Antibody Fv variants against Topoisomerase I damage affected protein 2

The target was Topoisomerase I damage affected protein 2 from Candida glabrata.

Target sequence: MVIEKIDDKSSNSPLTAPRLIDLIESQFSESQVSADTLIQHILESLNKHSSQYKYIVSVTSIDIPTESSSSCEIDNKFGASWNAKKDGFLTHVLEDKHAGKNHVVSVAWLSK

Starting Fv, with VH and VL each numbered sequentially: VH: QITLKESGPTLVKPTQTLTLTCTVSGFSVAGRNVHWIRQPPGKALEWLGVITRNGETEYNAAFMSRLTITKDNSKNQVVLTMNNMDPVDTATYYCARLGVFQPESPYWGQGTLVTVSS VL: DIQMTQSPSSLSASVGDRVTITCKASQDIGLFLAWYQQKPGKAPKLLIYDGSDRATGVPDRFSGSGYGTDFTFTISSLQPEDIATYFCQQQYSRPATFGQGTKLEIK

Computed backbone of the complex, before any changes:
């Protein structure tokens, strides 16, 4: 399955792209994390590290195809009245093999 | 109990390739990033690189031409390969889960001293 | 790469003294700074993360403060078991970078 990623392009983002990915992954447990809990924990961590922004967190869970030739392309669009210099977003995919799902996590930050 | 343990040769000749294995217990390397860090005697720690839960790698630019990190999820092991060793590469090598964000806690291996000399 | 400059490089103090170590980042790293204790022959042990939060099981005498580029680590009342090298690490970006360390000795 092929999933496209969108790197952080804002120098004013609350975290560098690798660190934001680390934040997202740190809130994910292979055992038991609902999407609602994941969103809450990501938002709590983001606000702890920077309260300069409003955040939007989206989680889309997609069944992993079991067929050998399968690929899944996801085209995820996210729009807002962006401030091009301060606002941005990043999308990261969490593979959840135990649940047979991929979680497409998008984080947007909007300057206050 | 979470442990990481480095294993491999402790003496390497200049120009040889170093291979170190990090064996992980208490968490799955398929679910966490694992980093390699080294410390030359009496000097600061140096970050070498990371292999992410998804198998993606990032290397410190100073070492990336000589450095490869791989993993085997079924064995729960992470492997560091460093080519063309030089006496300046003498250091204690650690594998670690760094744990930057709650609730993820850091864990370091005990480290292994690798001496590079003729 | 973000350079971490730590001072002093060594420090000698008596049991019960207040000990202060500083760390300066070459660019703004927000609160993304950790402090470690390292005893000879041992792996580093995390004491402080996010600039000021104590790791689990770390005694209250250890504290940290700062934001941006200037960070301070304090031992409020030095104990004999605190003999170690202390260093900071920025956790803002990769590569992770570390201060050169402060060797703390008891007088």

All structures and all changes in binding described here came from computation, and none was measured.

1. The mutant VH Q102→V ranked worse than the starting design, which served as the first reference. In CDR-H3, the glutamine had formed a hydrogen bond through its backbone to target Q27. Valine keeps those backbone atoms, but its short, branched, nonpolar side chain may have suited the loop or its polar surroundings less well. The mutant could not be placed reliably on the target, so this remained an inference, and the mutation was dropped.

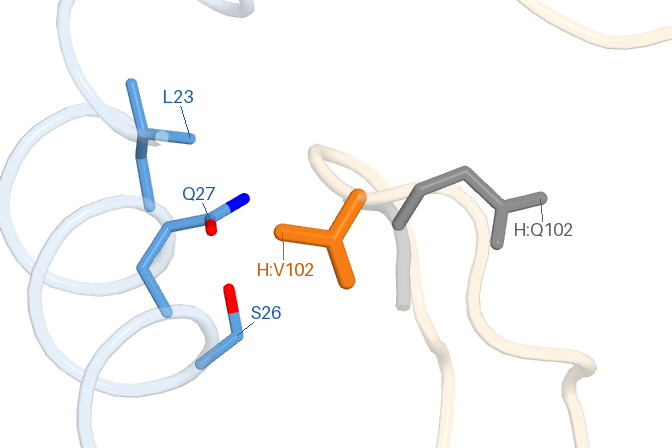
VH Q102→V with target L23, S26 and Q27, showing the old side chain in gray, the new one in orange and target residues in blue. In every panel, a dashed line is a polar contact in that particular model; the text goes by what most predictions agree on, which may be fewer bonds.

2. With VH R32→Y, the Fv was predicted to bind more weakly than the reference. The arginine, in CDR-H1, had made no consistent contact with the target. The mutation exchanged a flexible, positively charged side chain for a neutral aromatic ring, but the resulting binding mode was uncertain and the contacts offered no explanation. The reference was kept.

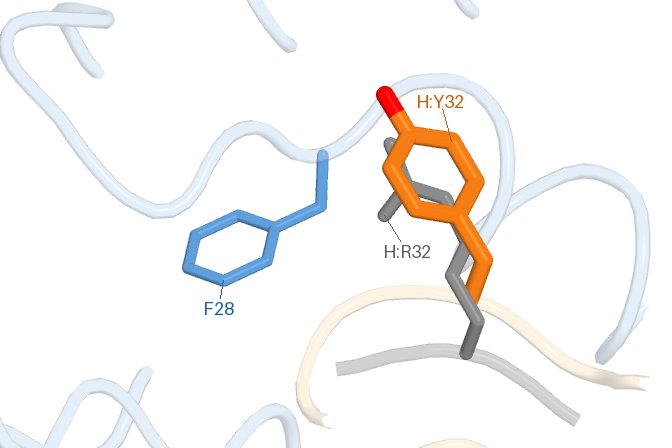
VH R32→Y, shown with target F28.

3. The modelled interface deteriorated with VH N33→L + VH E56→D. VH N33 in CDR-H1 had been hydrogen-bonded to target D22, whereas VH E56 in CDR-H2 had no regular partner. A leucine side chain cannot donate a hydrogen bond to a carboxylate, which made it a plausible cause. However, the mutant's position was poorly defined and the two mutations were not separated. Neither was retained.

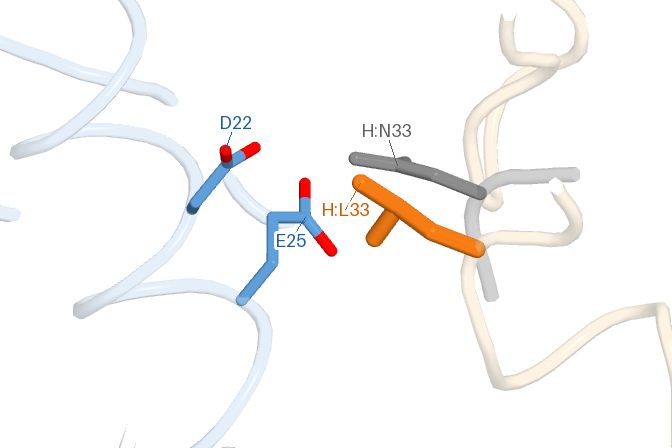
VH N33→L beside target D22 and E25.

4. VH G31→N ranked about level with the reference. The CDR-H1 glycine had not engaged the target in any lasting way. Asparagine adds a polar amide and limits backbone freedom, but the complex was too uncertain to show whether the amide found a partner. The starting design remained the reference.

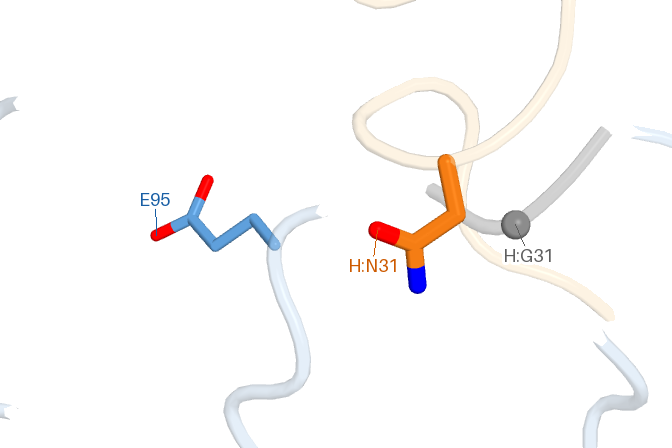
VH G31→N, shown with target E95.

5. VH E104→S was predicted to bind more weakly. This CDR-H3 glutamate had only grazed target S26, and no dependable placement emerged for the serine mutant. So marginal a contact hardly accounted for the result, although the charge or length of glutamate might have helped to shape the loop. Glutamate was kept.

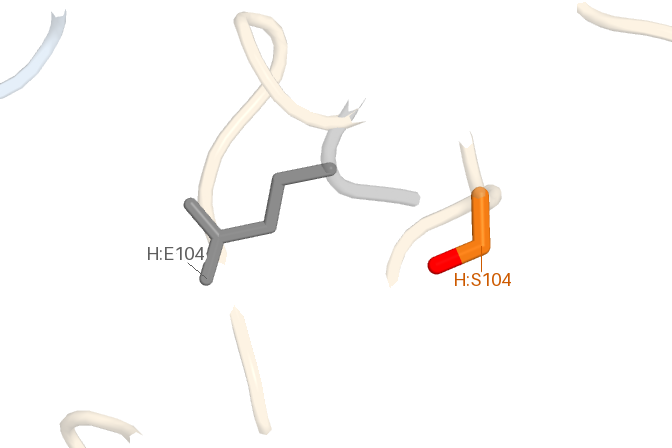
VH E104→S, with the old binder superimposed on the new pose and no target residue near enough to draw.

6. The mutant VH Q102→N ranked worse and was set aside. Asparagine preserves the amide of glutamine on a side chain one methylene shorter. Whether the backbone hydrogen bond to target Q27 survived could not be judged from the uncertain model. Taken with the valine of mutant 1, the result suggested that polarity alone was not enough here and that reach also mattered.

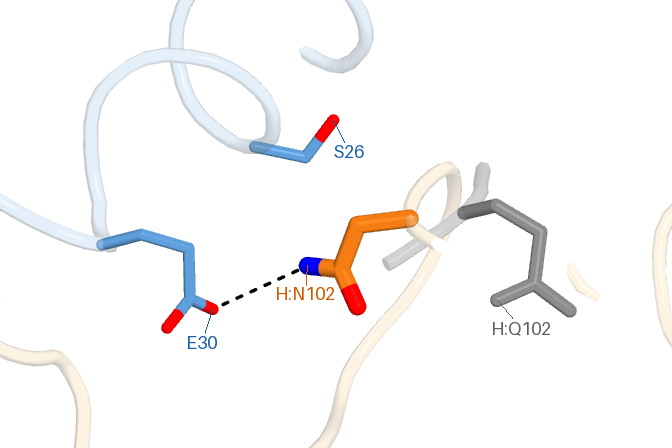
VH Q102→N with target S26 and E30.

7. For VH R32→Y + VL S93→T, the modelled interface deteriorated. VH R32 had lacked a stable target contact, and VL S93 in CDR-L3 had just brushed target T16. Threonine keeps the hydroxyl of serine and adds a methyl group, but neither new side chain could be located with confidence. As in mutant 2, a design carrying this tyrosine fell behind the reference, which stayed unchanged.

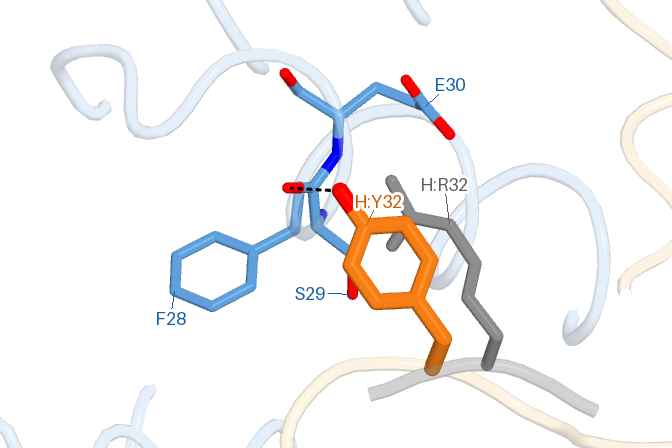
VH R32→Y with target F28, S29 and E30.

8. The combination VH T52→V + VH Q102→V + VL I29→V + VL F32→L was predicted to bind more weakly. VH T52 in CDR-H2 and VL I29 in CDR-L1 had no persistent contacts. VH Q102 had supplied its backbone bond to target Q27, and VL F32 in CDR-L1 had rested against target L15 and H49. The mutant had no well-defined binding mode. Because VH Q102→V had been unfavorable alone, it may have contributed here, and little could be concluded about the other three mutations. The set was discarded.

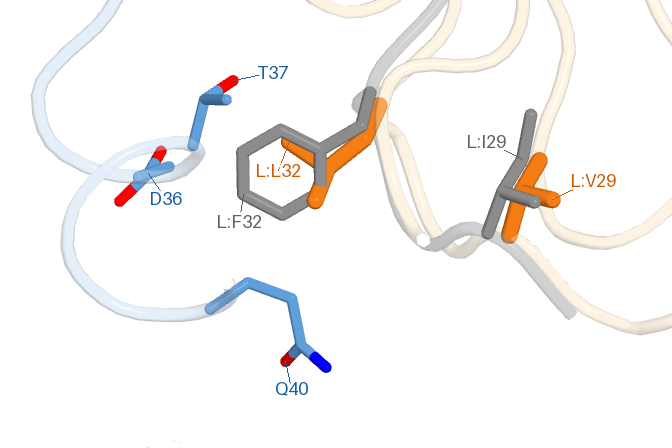
VL F32→L and VL I29→V with target D36, T37 and Q40, the old binder being overlaid on the new pose.

9. VH S28→K + VH R32→V + VH E56→D + VL F32→M ranked worse than the reference. Of the replaced residues, only VL F32 had been in steady contact with the target, at L15 and H49. Methionine is also hydrophobic but is more flexible than a phenyl ring, and it may have fitted that surface less well. With an unreliable placement and three simultaneous changes in CDR-H1 and CDR-H2, the cause stayed open. None of the four was carried forward.

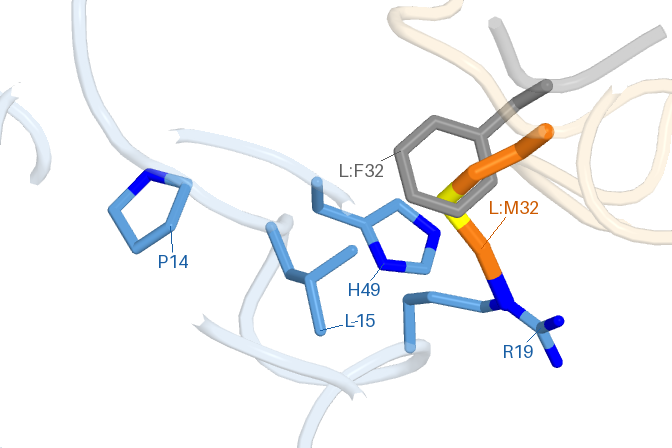
VL F32→M with target P14, L15, R19 and H49.

10. VH R32→Y + VH P106→T + VL F32→L + VL S93→T was predicted to bind more tightly and became the reference. The smaller VL L32 still lay against target H49, though it no longer reached target L15. VL T93 lightly touched target T16 and R19, where serine had brushed only the former. Neither VH position held a steady contact before or after. Elsewhere, VH Q102 traded its backbone bond to target Q27 for packing against target S26 and a hydrogen bond to that residue's backbone, while VH N33 lost its bond to target D22. Three of these mutations had already appeared in poorer mutants. The fourth, VH P106→T, might have relaxed CDR-H3 by removing a rigid proline, but it was never tested alone, so the gain belonged to the combination.

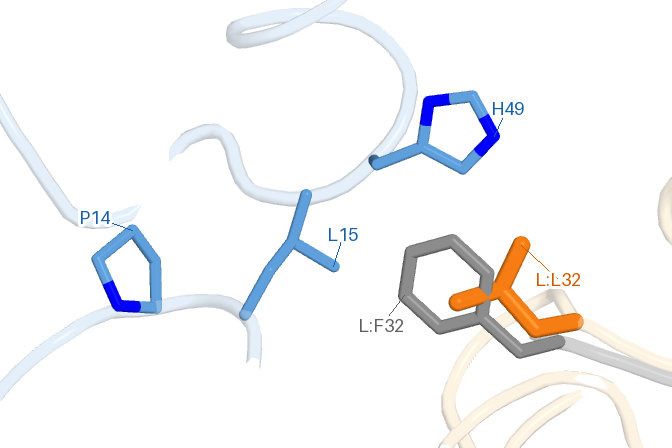
VL F32→L with target P14, L15 and H49.

11. VH Q102→T + VL Q91→E ranked slightly worse than the new reference. The threonine lay against target E30, giving up the hydrogen bond and packing that glutamine had made at target S26. In CDR-L3, VL E91 kept the backbone hydrogen bond to target R19 and added a salt bridge to it. VH G31 and VH Y32 also picked up contacts with target S29. These additions brought no net benefit, perhaps because the shorter VH side chain fitted less well, or because the new charge was costly to remove from water. Both glutamines were kept.

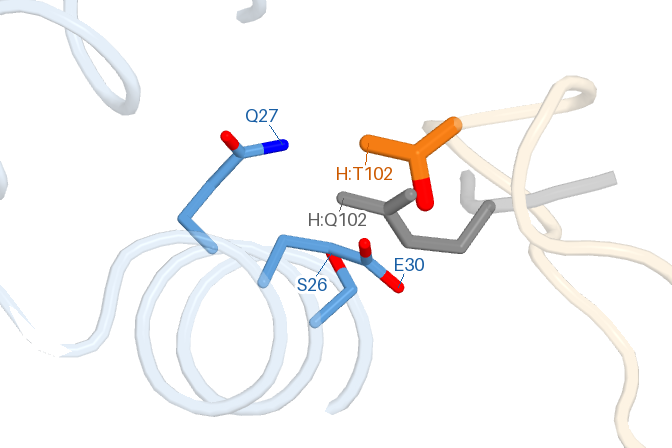
VH Q102→T with target S26, Q27 and E30.

12. With VH Q102→H + VL L32→S + VL Y92→V + VL R94→F, the modelled interface deteriorated sharply. In the reference, VH Q102 had engaged target S26, VL L32 had leaned on target H49, and VL Y92 had both packed against target T16 and bonded to it through its own backbone. VL R94 had sat close to the like charge of target R19. The mutant could not be positioned with any certainty. Any relief of charge repulsion was probably outweighed by shrinking two packing side chains and altering CDR-H3, though the individual costs were unknown. The mutant was rejected.

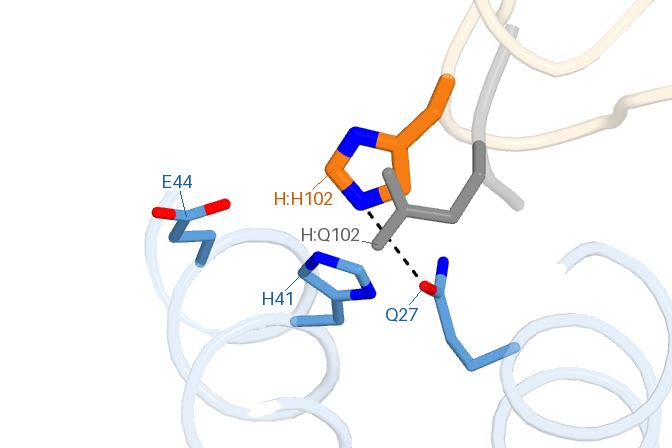
VH Q102→H with target Q27, H41 and E44, the old binder being superimposed on the new pose.

13. VH G99→Q was predicted to bind slightly more tightly and was adopted into the reference. Neither glycine nor glutamine at this CDR-H3 position made a consistent target contact, so the contacts did not explain the small gain. Replacing glycine narrows the range of backbone conformations, which may have helped to hold the loop in its bound shape.

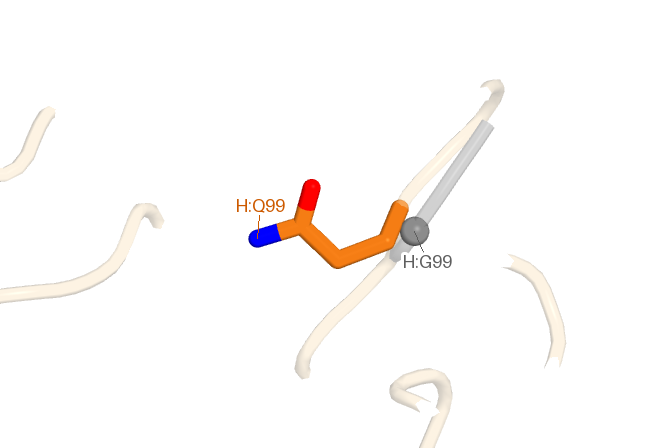
VH G99→Q, with no target residue close enough to be shown.

14. The ranking was essentially unchanged by VH V34→I. This CDR-H1 position had no stable contact with the target as either valine or the slightly larger isoleucine. Packing was lost between VL L31 and target H49, and between VL D50 and target K48, without an evident penalty. The extra methylene appeared to be tolerated, but it was not carried forward.

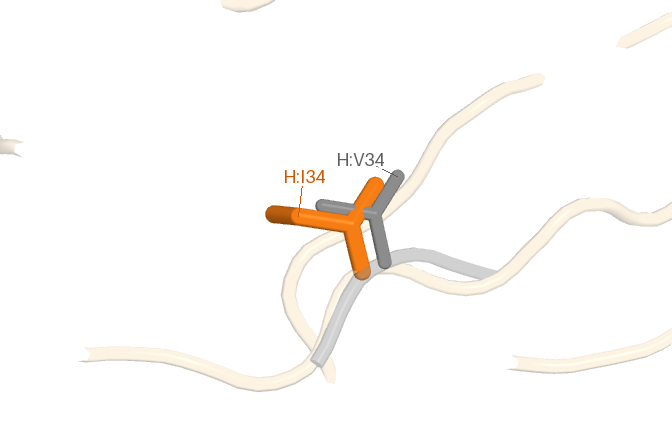
VH V34→I, with no target residue within drawing distance.

15. VL D50→Q was predicted to bind about as tightly as the reference. The CDR-L2 aspartate had packed against target K48 and H49, forming a salt bridge with the lysine and a hydrogen bond with the histidine. Neutral glutamine preserved only the hydrogen bond. Meanwhile, VH Q99 gained a hydrogen bond to the backbone of target D22 and packing against target S26, and VH Q102 reached target E30. These contacts may have offset the loss, or the salt bridge may have been worth little. Aspartate stayed in the reference.

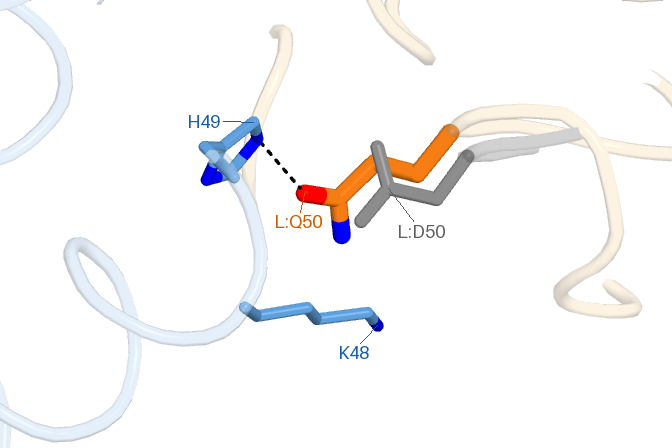
VL D50→Q beside target K48 and H49.

16. The modelled interface improved with VH G31→N + VL A55→L, and both mutations entered the reference. Neither the CDR-H1 site nor the CDR-L2 site showed a steady target contact before or after, so any explanation was indirect. VH G31→N had been neutral in mutant 4, which hinted at a role for the larger leucine, perhaps in packing within the Fv. That earlier comparison had a different background, however, and the credit could not be divided.

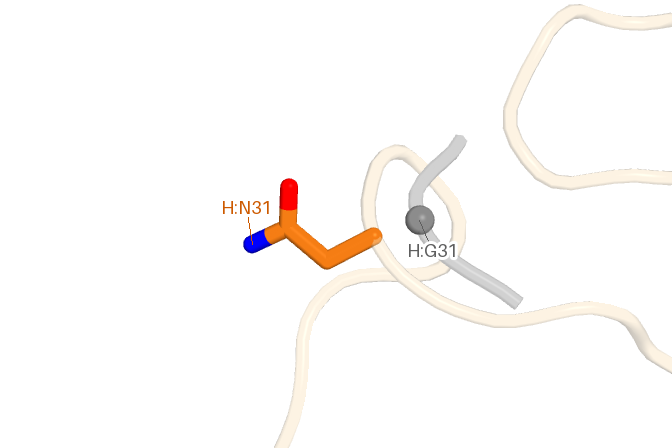
VH G31→N, with no target residue near enough to appear.

17. VL P95→A ranked better and became the reference. Neither proline nor alanine at this CDR-L3 position held a contact with the target, and the changes appeared in the other chain. VH N33 regained its hydrogen bond to target D22, VH R53 packed against target E25, and VH Q102 formed a hydrogen bond to target Q27. Releasing the backbone from the proline ring may have allowed the VH loops to settle more closely onto this helical part of the target.

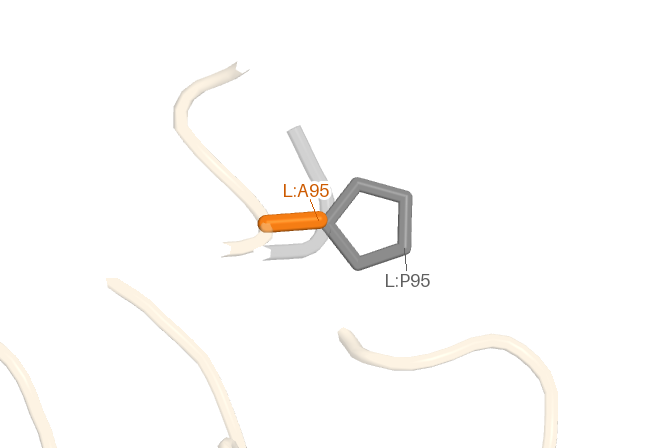
VL P95→A, with no target residue close enough to be drawn.

18. VH Q102→E left predicted binding about the same. Glutamine had packed against target S26 and E30 and hydrogen-bonded to target Q27, whereas glutamate kept only the packing at target S26. VH N31 gained a hydrogen bond to target E30, and VL R94 was no longer close to the like charge of target R19. Glutamate has nearly the length and shape of glutamine, which may explain why it was tolerated when shorter residues had fared worse in earlier backgrounds. Compensation elsewhere was also possible. Glutamine was retained.

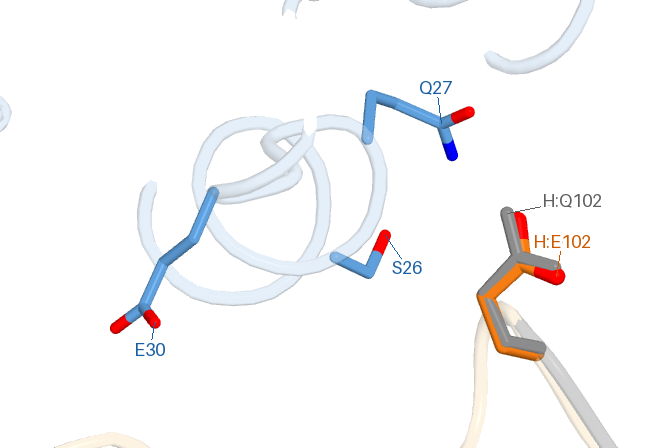
VH Q102→E with target S26, Q27 and E30.

19. VH V100→W was predicted to bind far more weakly. Both the CDR-H3 valine and its replacement lay against target R19, but the surrounding contacts shifted. The hydrogen bonds from VH N33 to target D22 and from VH Q102 to target Q27 disappeared, as did the packing of VL L31 against target H49. In their place, VH Y32 packed against target E30, VH Q99 hydrogen-bonded to the same residue, and VH N54 bonded to target E25. The bulky indole probably did not fit the space occupied by valine and pushed the Fv into a poorer arrangement. Valine was kept.

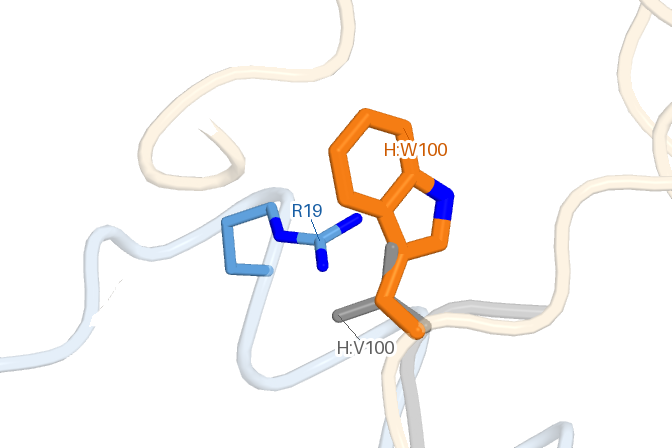
VH V100→W beside target R19.

The best design of the series was mutant 17, which ranked far better than the start and had a confidently modelled interface. It carried VH G31→N + VH R32→Y + VH G99→Q + VH P106→T + VL F32→L + VL A55→L + VL S93→T + VL P95→A.

Final Fv: VH: QITLKESGPTLVKPTQTLTLTCTVSGFSVANYNVHWIRQPPGKALEWLGVITRNGETEYNAAFMSRLTITKDNSKNQVVLTMNNMDPVDTATYYCARLQVFQPESTYWGQGTLVTVSS VL: DIQMTQSPSSLSASVGDRVTITCKASQDIGLLLAWYQQKPGKAPKLLIYDGSDRLTGVPDRFSGSGYGTDFTFTISSLQPEDIATYFCQQQYTRAATFGQGTKLEIK

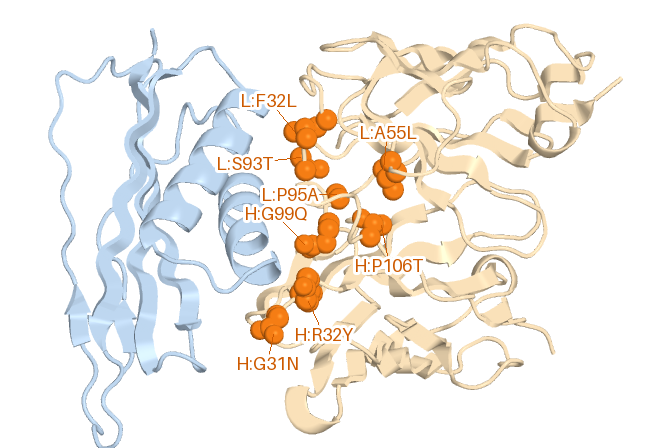
The whole final complex, with the target in pale blue, the binder in pale orange and side chains that differ from the start as orange spheres.

The predictions favored a binder that covered the largely helical target surface from P18 to E30 and around K48 and H49, together with loop residues L15 and T16. At its center, CDR-H3 supplied hydrophobic side chains of distinct sizes. The aromatic VH F101, which was never varied, lay against target L15, R19, D22, L23 and H49, and the compact VH V100 met target R19. VH position 102 did best with a polar side chain of glutamine's length, and in the final model it reached target S26, Q27 and E30.

Polar contacts surrounded this center. VH N33 bonded to target D22 and VH S105 to target E30, while VH R53 engaged target E25 and S29. VH N31 and VH Y32 also met target S29 in the final model, although neither had done so steadily when introduced. VL L31 and VL L32 gave target H49 aliphatic packing, and the acidic VL D50 and VL D53 paired with target K48, with glutamine an acceptable substitute for the former. In CDR-L3, the backbones of VL Q91 and VL T93 bonded to target R19, VL Y92 rested on target T16, and VL R94 contacted target P18 and formed a salt bridge with target D22 despite the nearby target R19.

The predictions disfavored tryptophan at VH 100, shorter side chains at VH 102, serine at VH 104 and the joint replacement of VH Q102, VL L32, VL Y92 and VL R94. An added salt bridge or hydrogen bond did not guarantee a better rank. They favored keeping the central contacts while adjusting the residues that appeared to support the loops, most clearly with alanine in place of proline at VL 95 and, to a slight degree, glutamine in place of glycine at VH 99.